# A helical minibinder against ribosomal protein bS16

The surface that this binder covered on bacterial small ribosomal subunit protein bS16 comprised a helix bearing aromatic side chains, an adjacent strand, and a loop carrying acidic residues and a methionine. All structures and outcomes here were model predictions, and experiments might show something different.

Target sequence: MAVRIRMMRMGRKNRPFYRIGAFDAHEERDGMSIENLGTYDPMESNNEKQVTLKRERVDYWLSVGAKPTETVASIFKKLGIAFKK

Starting 94-residue minibinder: SLAEKEAEEIVREVLEDVKKYLRKLAKGEINPAEILVRVARKFRRRLRRYPVKDEDLDVFQEAQNRLIEKVEIGHKAIESPDYNEEKLFAELDQ

Backbone model:
């Protein structure tokens, strides 16, 4: 049984905004995460404000075996967050 | 509100399952990730009986977060040499 740390598209058409969360890997798209972990705003001009993360919550989920998607893994690498593939 | 009352009822119901799973964790019969997934599934299954509106999503997300926190508390307590089931379960009931 797997938990994925992935994004969910939010916001209006043509204004992308994402919530980063822990999700049941077997649950298709139902819109509710197990836990919300942060946000990603690709339209934010200040790179340091593009991503918010509740770091302690992310670390807990990684410690119990949650796996990030490729997109989230990219963010984690940029922020220096260690994880297992 | 009605959403808040429903959320509290779901938390109370699923908390009994949390306690059952934590007993299994203490025996080495289950791992924490499996508990977290089972708790989320039970919460979501129970929630399907309620017509959730967009304005209420935060209420139910917060209720699920409380259950996740209780699992985490139990997980860490079981790893402690001072672990006491009765004390833990009393704490979780708050």

The binder initially engaged through its second and third helices. In the second, Ala33 lay against target Val64, Leu36 against target Tyr60 and Trp61, and Ala40 against target Ile34, while Arg41 and Arg44 paired with target Asp24 and Glu27. In the third, Gln61 and Gln64 hydrogen-bonded to the backbone of target Ser33 and Ile34, Ile68 touched target Ile34, Glu72 paired with target Arg57, and His75 hydrogen-bonded to target Tyr60.

Each candidate was made from, and compared with, the reference: the best design so far, initially the starting sequence. Residues belong to the binder unless labelled as the target's.

## The target helix and its neighbouring strand

With Gln61→Thr and Glu72→Asp, recognition of the target was predicted to deteriorate sharply. The short threonine lost glutamine's hydrogen bonds to target Ser33 and Ile34. Aspartate kept the salt bridge to target Arg57 but no longer reached target Tyr60, which also lost its bond to His75. Either shortening could have contributed.

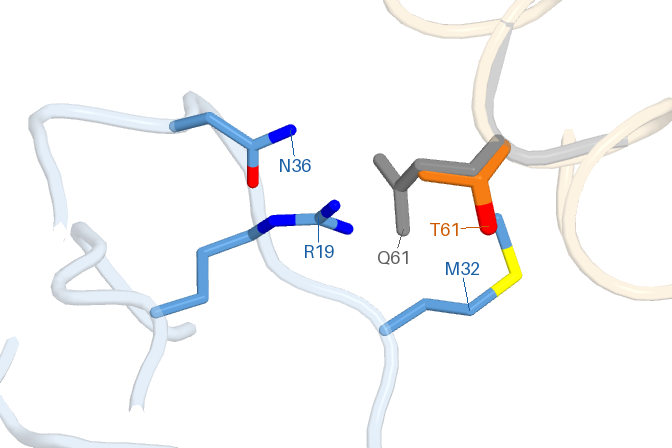
Gln61→Thr near target Arg19, Met32 and Asn36, with the old binder laid onto the new pose, the old side chain gray, the new one orange and target residues blue. Here and below, any dashes link polar atoms that lie close in one sampled model; a bond that most other predictions lack is treated as absent in the text.

After Leu36→Met, the binder was expected to bind much as before, and the reference stood. Methionine rested on target Tyr60 and Trp61 as leucine had, suggesting that either nonpolar chain suited these rings.

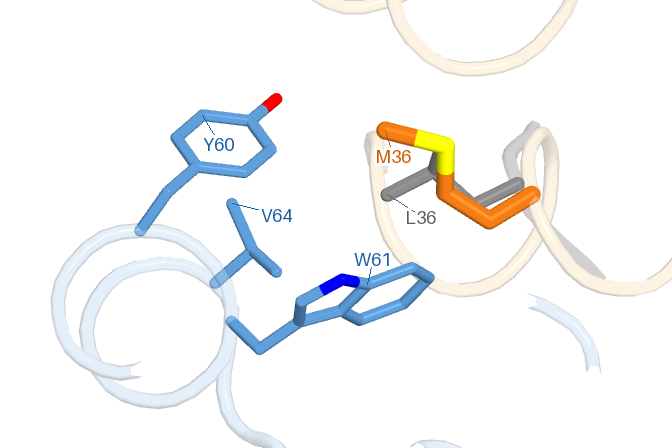
Leu36→Met beside target Tyr60, Trp61 and Val64.

When Phe60→Tyr, Ile68→Glu and Glu72→Met were introduced into the third helix, the computed verdict was severe impairment. The new tyrosine gained contact with target Met32, but position 68 shifted from target Ile34 to target Glu35, and Met72 touched target Arg57 without a salt bridge. Bringing two acids together while removing a charge pair was a plausible cost.

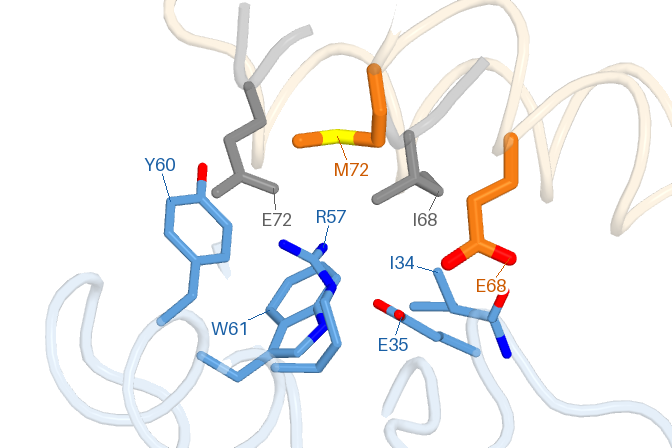
Ile68→Glu and Glu72→Met with target Ile34, Glu35, Arg57, Tyr60 and Trp61.

With Leu36→Asn and Glu72→Ile, predicted recognition deteriorated. The polar asparagine retained target Trp61 but lost target Tyr60, and isoleucine lay against target Arg57 and Tyr60 with no charge to offer. Poorer cover of the aromatic pair may have mattered, although the two mutations were not separated.

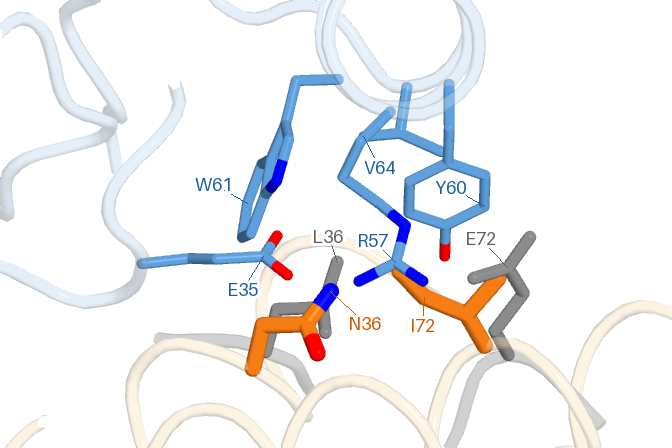
Leu36→Asn and Glu72→Ile near target Arg57, Tyr60 and Trp61.

## The acidic patch and target Met32

After Leu36→Tyr, Arg41→Phe and Asn65→Tyr, the binder was expected to bind far more loosely. It could not be placed reliably on the target, so its new contacts were unknown. Phenylalanine could not reproduce the salt bridge to target Asp24, but any of the three added rings might have been disruptive.

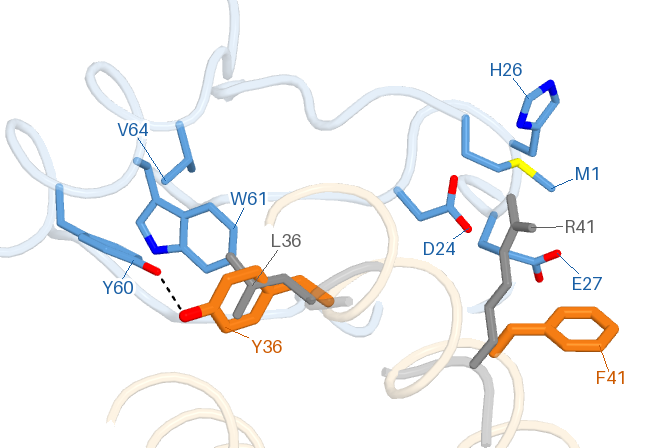
Leu36→Tyr and Arg41→Phe with target Asp24, Glu27, Tyr60 and Trp61.

For Pro32→Leu, Arg41→Thr and Phe60→Tyr, the prediction was a large impairment. Leu32 reached target Tyr60 and the new tyrosine met target Met32, but Thr41 only grazed target Asp24, and Arg44 lost its pairing with target Glu27. The added contacts apparently did not compensate for the lost salt bridges on the acidic patch.

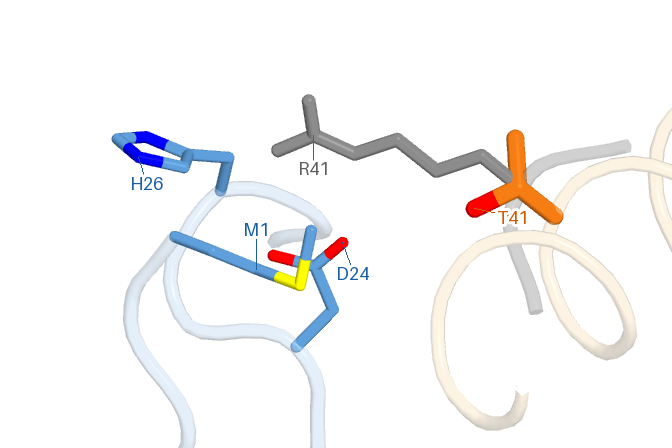
Arg41→Thr near target Met1, Asp24 and His26.

With Leu47→Met and His75→Ile, modelled recognition fell steeply. Methionine, on the second helix, settled against target Met32, which leucine had scarcely reached. Ile75 gave up the hydrogen bond to target Tyr60 and found no stable partner, while Gln61, Gln64 and Ile68 each lost a contact with target Ile34.

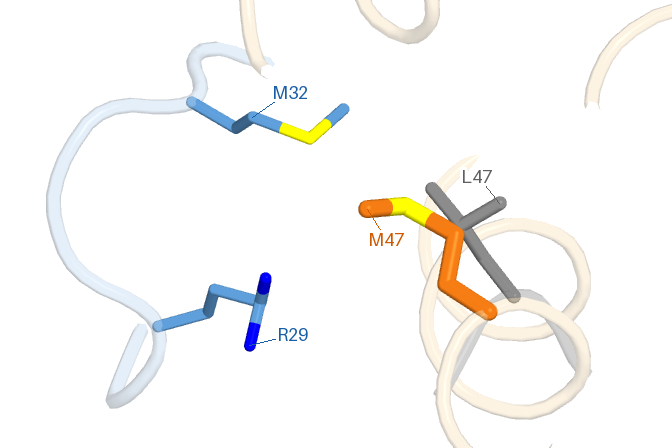
Leu47→Met beside target Arg29 and Met32.

After Leu47→Met and Glu72→Ile, the binder was predicted to bind more tightly, and this candidate became the reference. Met47 again met target Met32, and Ile72 replaced the salt bridge with packing against target Arg57 while still touching target Tyr60. Leu57 also reached target Met32, and Asp58 paired with target Arg19. Both mutations had appeared in poorer candidates, casting suspicion on their earlier partners, Ile75 and Asn36.

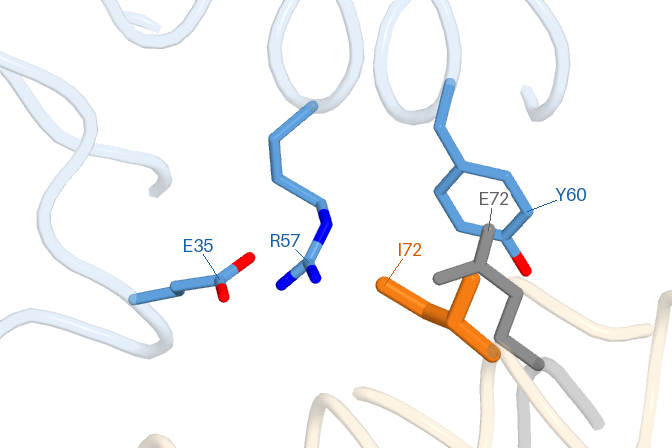
Glu72→Ile with target Glu35, Arg57 and Tyr60.

## Target Ile34 and its flanks

When Ala40→Tyr, Asn65→Thr and His75→Trp were introduced, predicted binding was greatly impaired. Tyr40 extended beyond target Ile34 to the acidic patch, Thr65 lost asparagine's contact with target Glu35, and Trp75 touched target Tyr60 without a hydrogen bond. Ile68 and Ile72 also lost packing, so the bulkier side chains may have displaced the third helix.

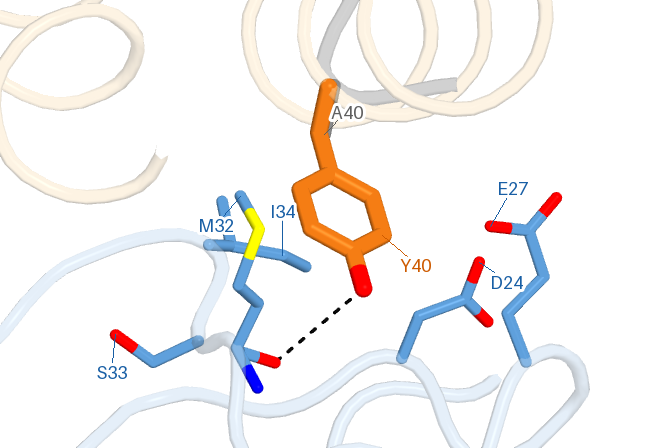
Ala40→Tyr among target Asp24, Glu27, Met32, Ser33 and Ile34.

With Pro32→Tyr, Ala33→Glu and Arg41→His, recognition was computed to worsen greatly. Tyr32 hydrogen-bonded to target Arg57, Glu33 lay against the nonpolar target Met1 and Val64, and His41 reduced the salt bridge with target Asp24 to a hydrogen bond. The lost charge pair and diminished packing along the third helix were both possible causes.

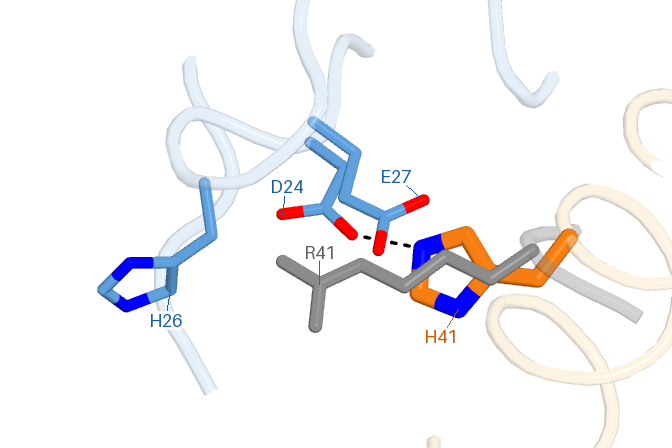
Arg41→His near target Asp24, His26 and Glu27.

After Gln61→Ser, the binder was expected to bind as before, and the reference was kept. Serine lost the hydrogen bonds to target Ser33 and only brushed target Met32 and Asn36. Arg44 gained a bond to the backbone of target Ser33, perhaps compensating. Glutamine's contacts thus appeared dispensable in this setting.

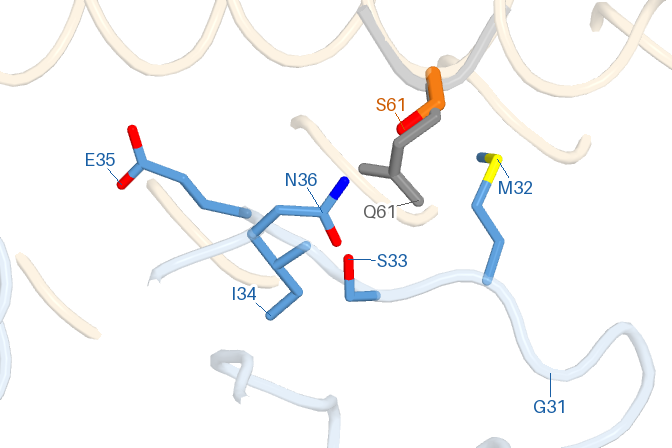
Gln61→Ser alongside target Gly31 through Asn36.

For Ala40→Ile, Gln64→Asn and Ile68→Leu, the modelled verdict was severe impairment. Ile40 and Leu68 kept their predecessors' partners, including target Ile34, while Asn64 lost the backbone bond to target Ser33. Elsewhere, Asp58 parted from target Arg19 and Leu57 from target Met32. The modest changes at the mutated sites did not readily explain so large an effect.

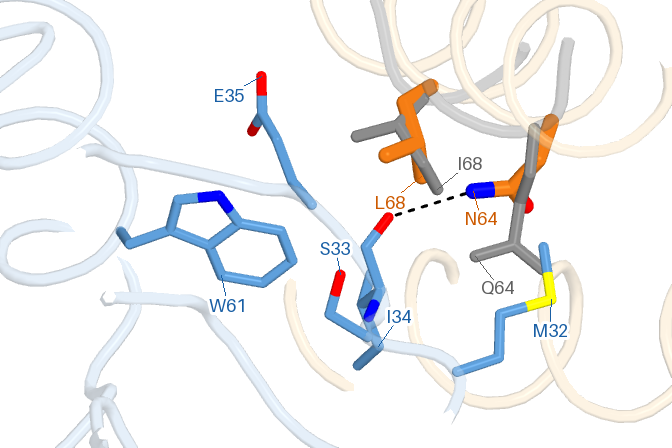
Gln64→Asn and Ile68→Leu with target Met32 through Glu35 and Trp61.

With Leu36→Arg and Arg48→Leu, predicted recognition deteriorated drastically, and no dependable arrangement of the complex emerged. Arg48 had held no lasting target contact, whereas Leu36 had covered target Tyr60 and Trp61. A long, charged side chain at position 36 was therefore the likelier cause.

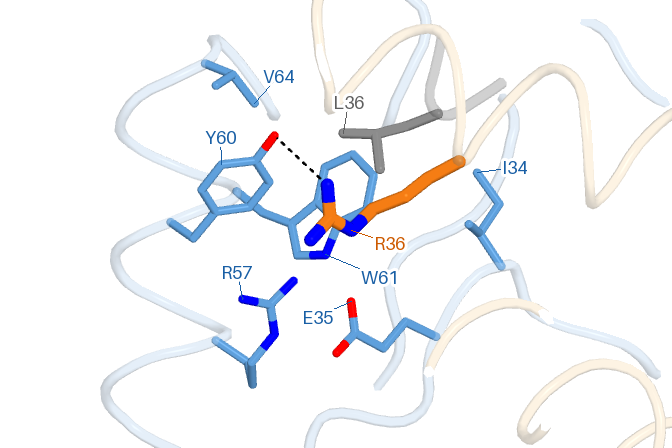
Leu36→Arg with target Ile34, Arg57, Tyr60 and Trp61.

After Ile68→Ala, the binder was predicted to bind more tightly, and the mutation was carried forward. Alanine still touched target Ile34 and Glu35. Although some neighbouring contacts lapsed, Gln64 gained packing against target Ile34, Phe43 against target Met32 and Ala33 against target Val64. The smaller side chain may have let the helices seat more comfortably.

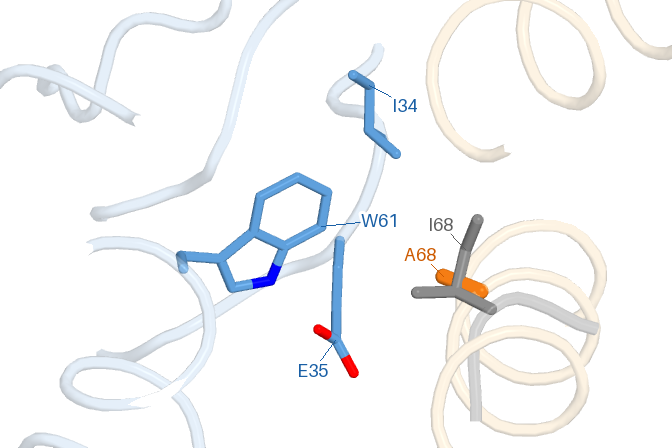
Ile68→Ala beside target Ile34, Glu35 and Trp61.

## The patch around target Val64 and the polar rim

When Ala33→Leu, Gln64→Lys and Ile72→Glu were introduced, the computed verdict was improvement, and all three entered the reference. Where alanine had touched only target Val64, leucine also reached target Val3, Trp61 and Gly65. Lys64 stayed against target Met32 and bonded to the backbone of target Ser33 instead of Ile34, while Glu72 restored the salt bridge to target Arg57. Fuller nonpolar packing was a reasonable explanation, but no mutation was isolated.

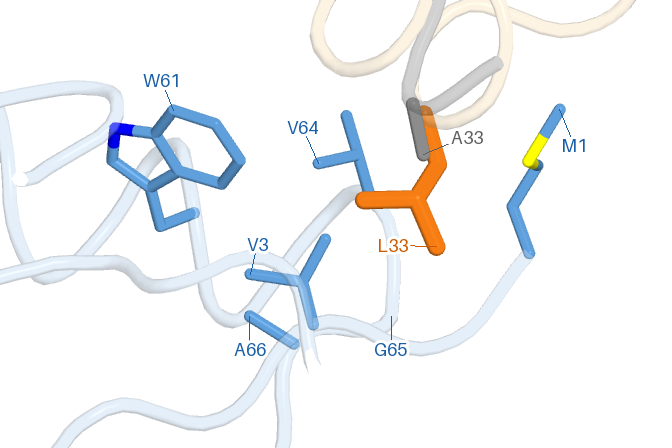
Ala33→Leu among target Val3, Trp61, Val64 and Gly65.

With Asn65→Asp, recognition was predicted to continue essentially unaltered, so asparagine stayed. Aspartate preserved the contact with target Glu35 and the backbone bond to target Asn36, adding a salt bridge to target Lys54. Proximity to the acidic target Glu35 may have offset that attraction.

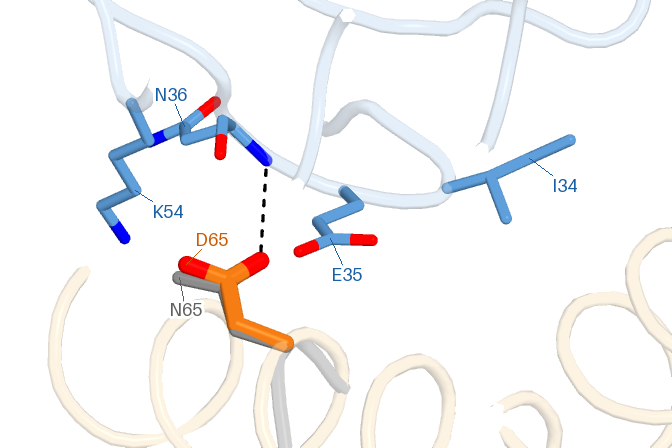
Asn65→Asp near target Ile34, Glu35, Asn36 and Lys54.

After Glu72→Tyr, expected binding was about the same, and the reference was retained. Tyrosine lay against target Arg57 and Tyr60 and hydrogen-bonded to target Glu56, apparently a fair exchange for the salt bridge.

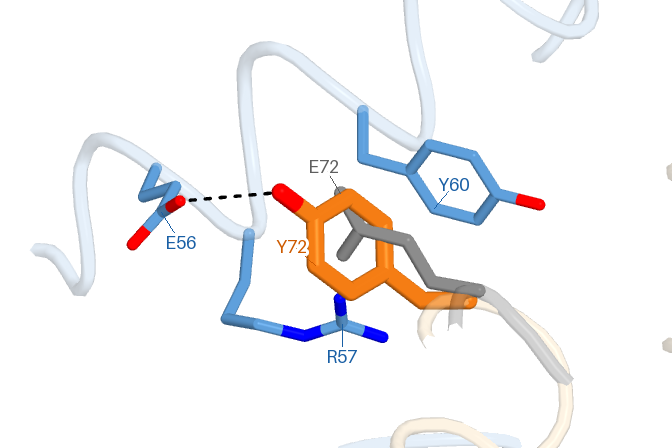
Glu72→Tyr with target Glu56, Arg57 and Tyr60.

When His75→Trp was introduced alone, the prediction was impairment, and histidine was kept. The larger ring still touched target Tyr60 but lost the hydrogen bond, and Lys76 lost contact with the same residue. Since isoleucine had also forfeited this bond, the position seemed to favor a compact polar ring able to form it.

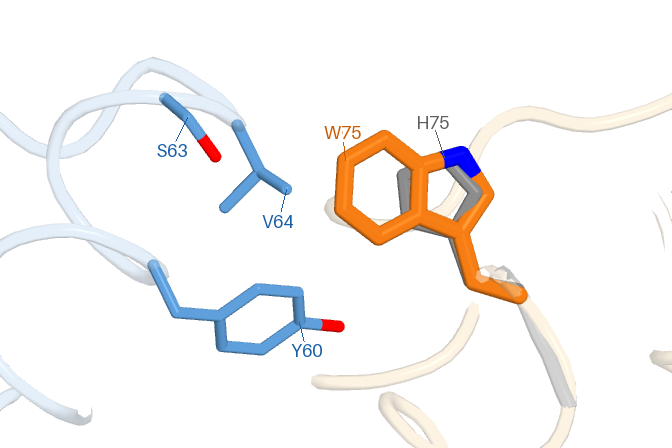
His75→Trp beside target Tyr60, Ser63 and Val64.

With Asp58→Tyr, modelled recognition was little changed, and the mutation was not adopted. The salt bridge to target Arg19 disappeared and tyrosine found no consistent partner, suggesting that this charge pair contributed little overall.

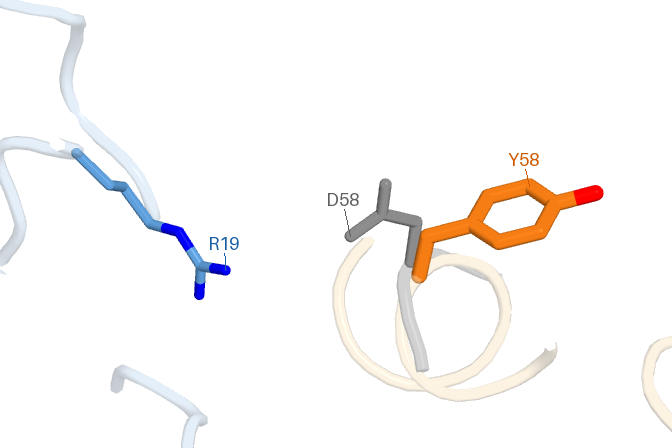
Asp58→Tyr with target Arg19.

## The interface as a whole

The best design carried Ala33→Leu, Leu47→Met, Gln64→Lys and Ile68→Ala, with position 72 returned to glutamate. It was predicted to bind far better than the start, through a confidently modelled interface.

Final sequence: SLAEKEAEEIVREVLEDVKKYLRKLAKGEINPLEILVRVARKFRRRMRRYPVKDEDLDVFQEAKNRLAEKVEIGHKAIESPDYNEEKLFAELDQ

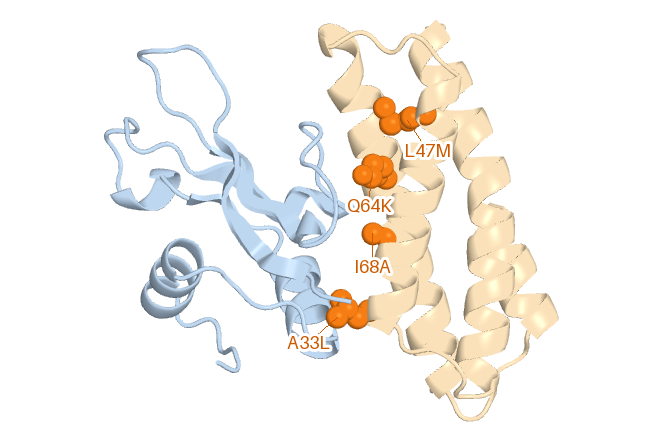
The final complex, with the target pale blue, the binder pale orange and side chains that differ from the start as orange spheres.

The predictions favored nonpolar side chains along the binder's second helix: leucine at 33 for the patch around target Val64, leucine or methionine at 36 against target Trp61, and methionine at 47 against target Met32. Near target Ile34 and Glu35 they favored alanine at 68 and, less certainly, at 40. The preferred polar contacts were His75 with target Tyr60, Arg41 and Arg44 with the acidic patch, and a long hydrogen-bond donor at 64 with the target backbone. Single mutations supported the preferences at 68 and 75; the rest were inferred largely from combinations or contacts.

Position 72 accommodated glutamate, isoleucine or tyrosine, each reaching both target Arg57 and Tyr60, and the single mutations at 58, 61 and 65 made little predicted difference. The predictions argued against replacing His75 and, with the caution due to combined mutations, against losing the charge at 41, adding bulk at 40, placing an acid at 68, or putting asparagine, tyrosine or arginine at 36.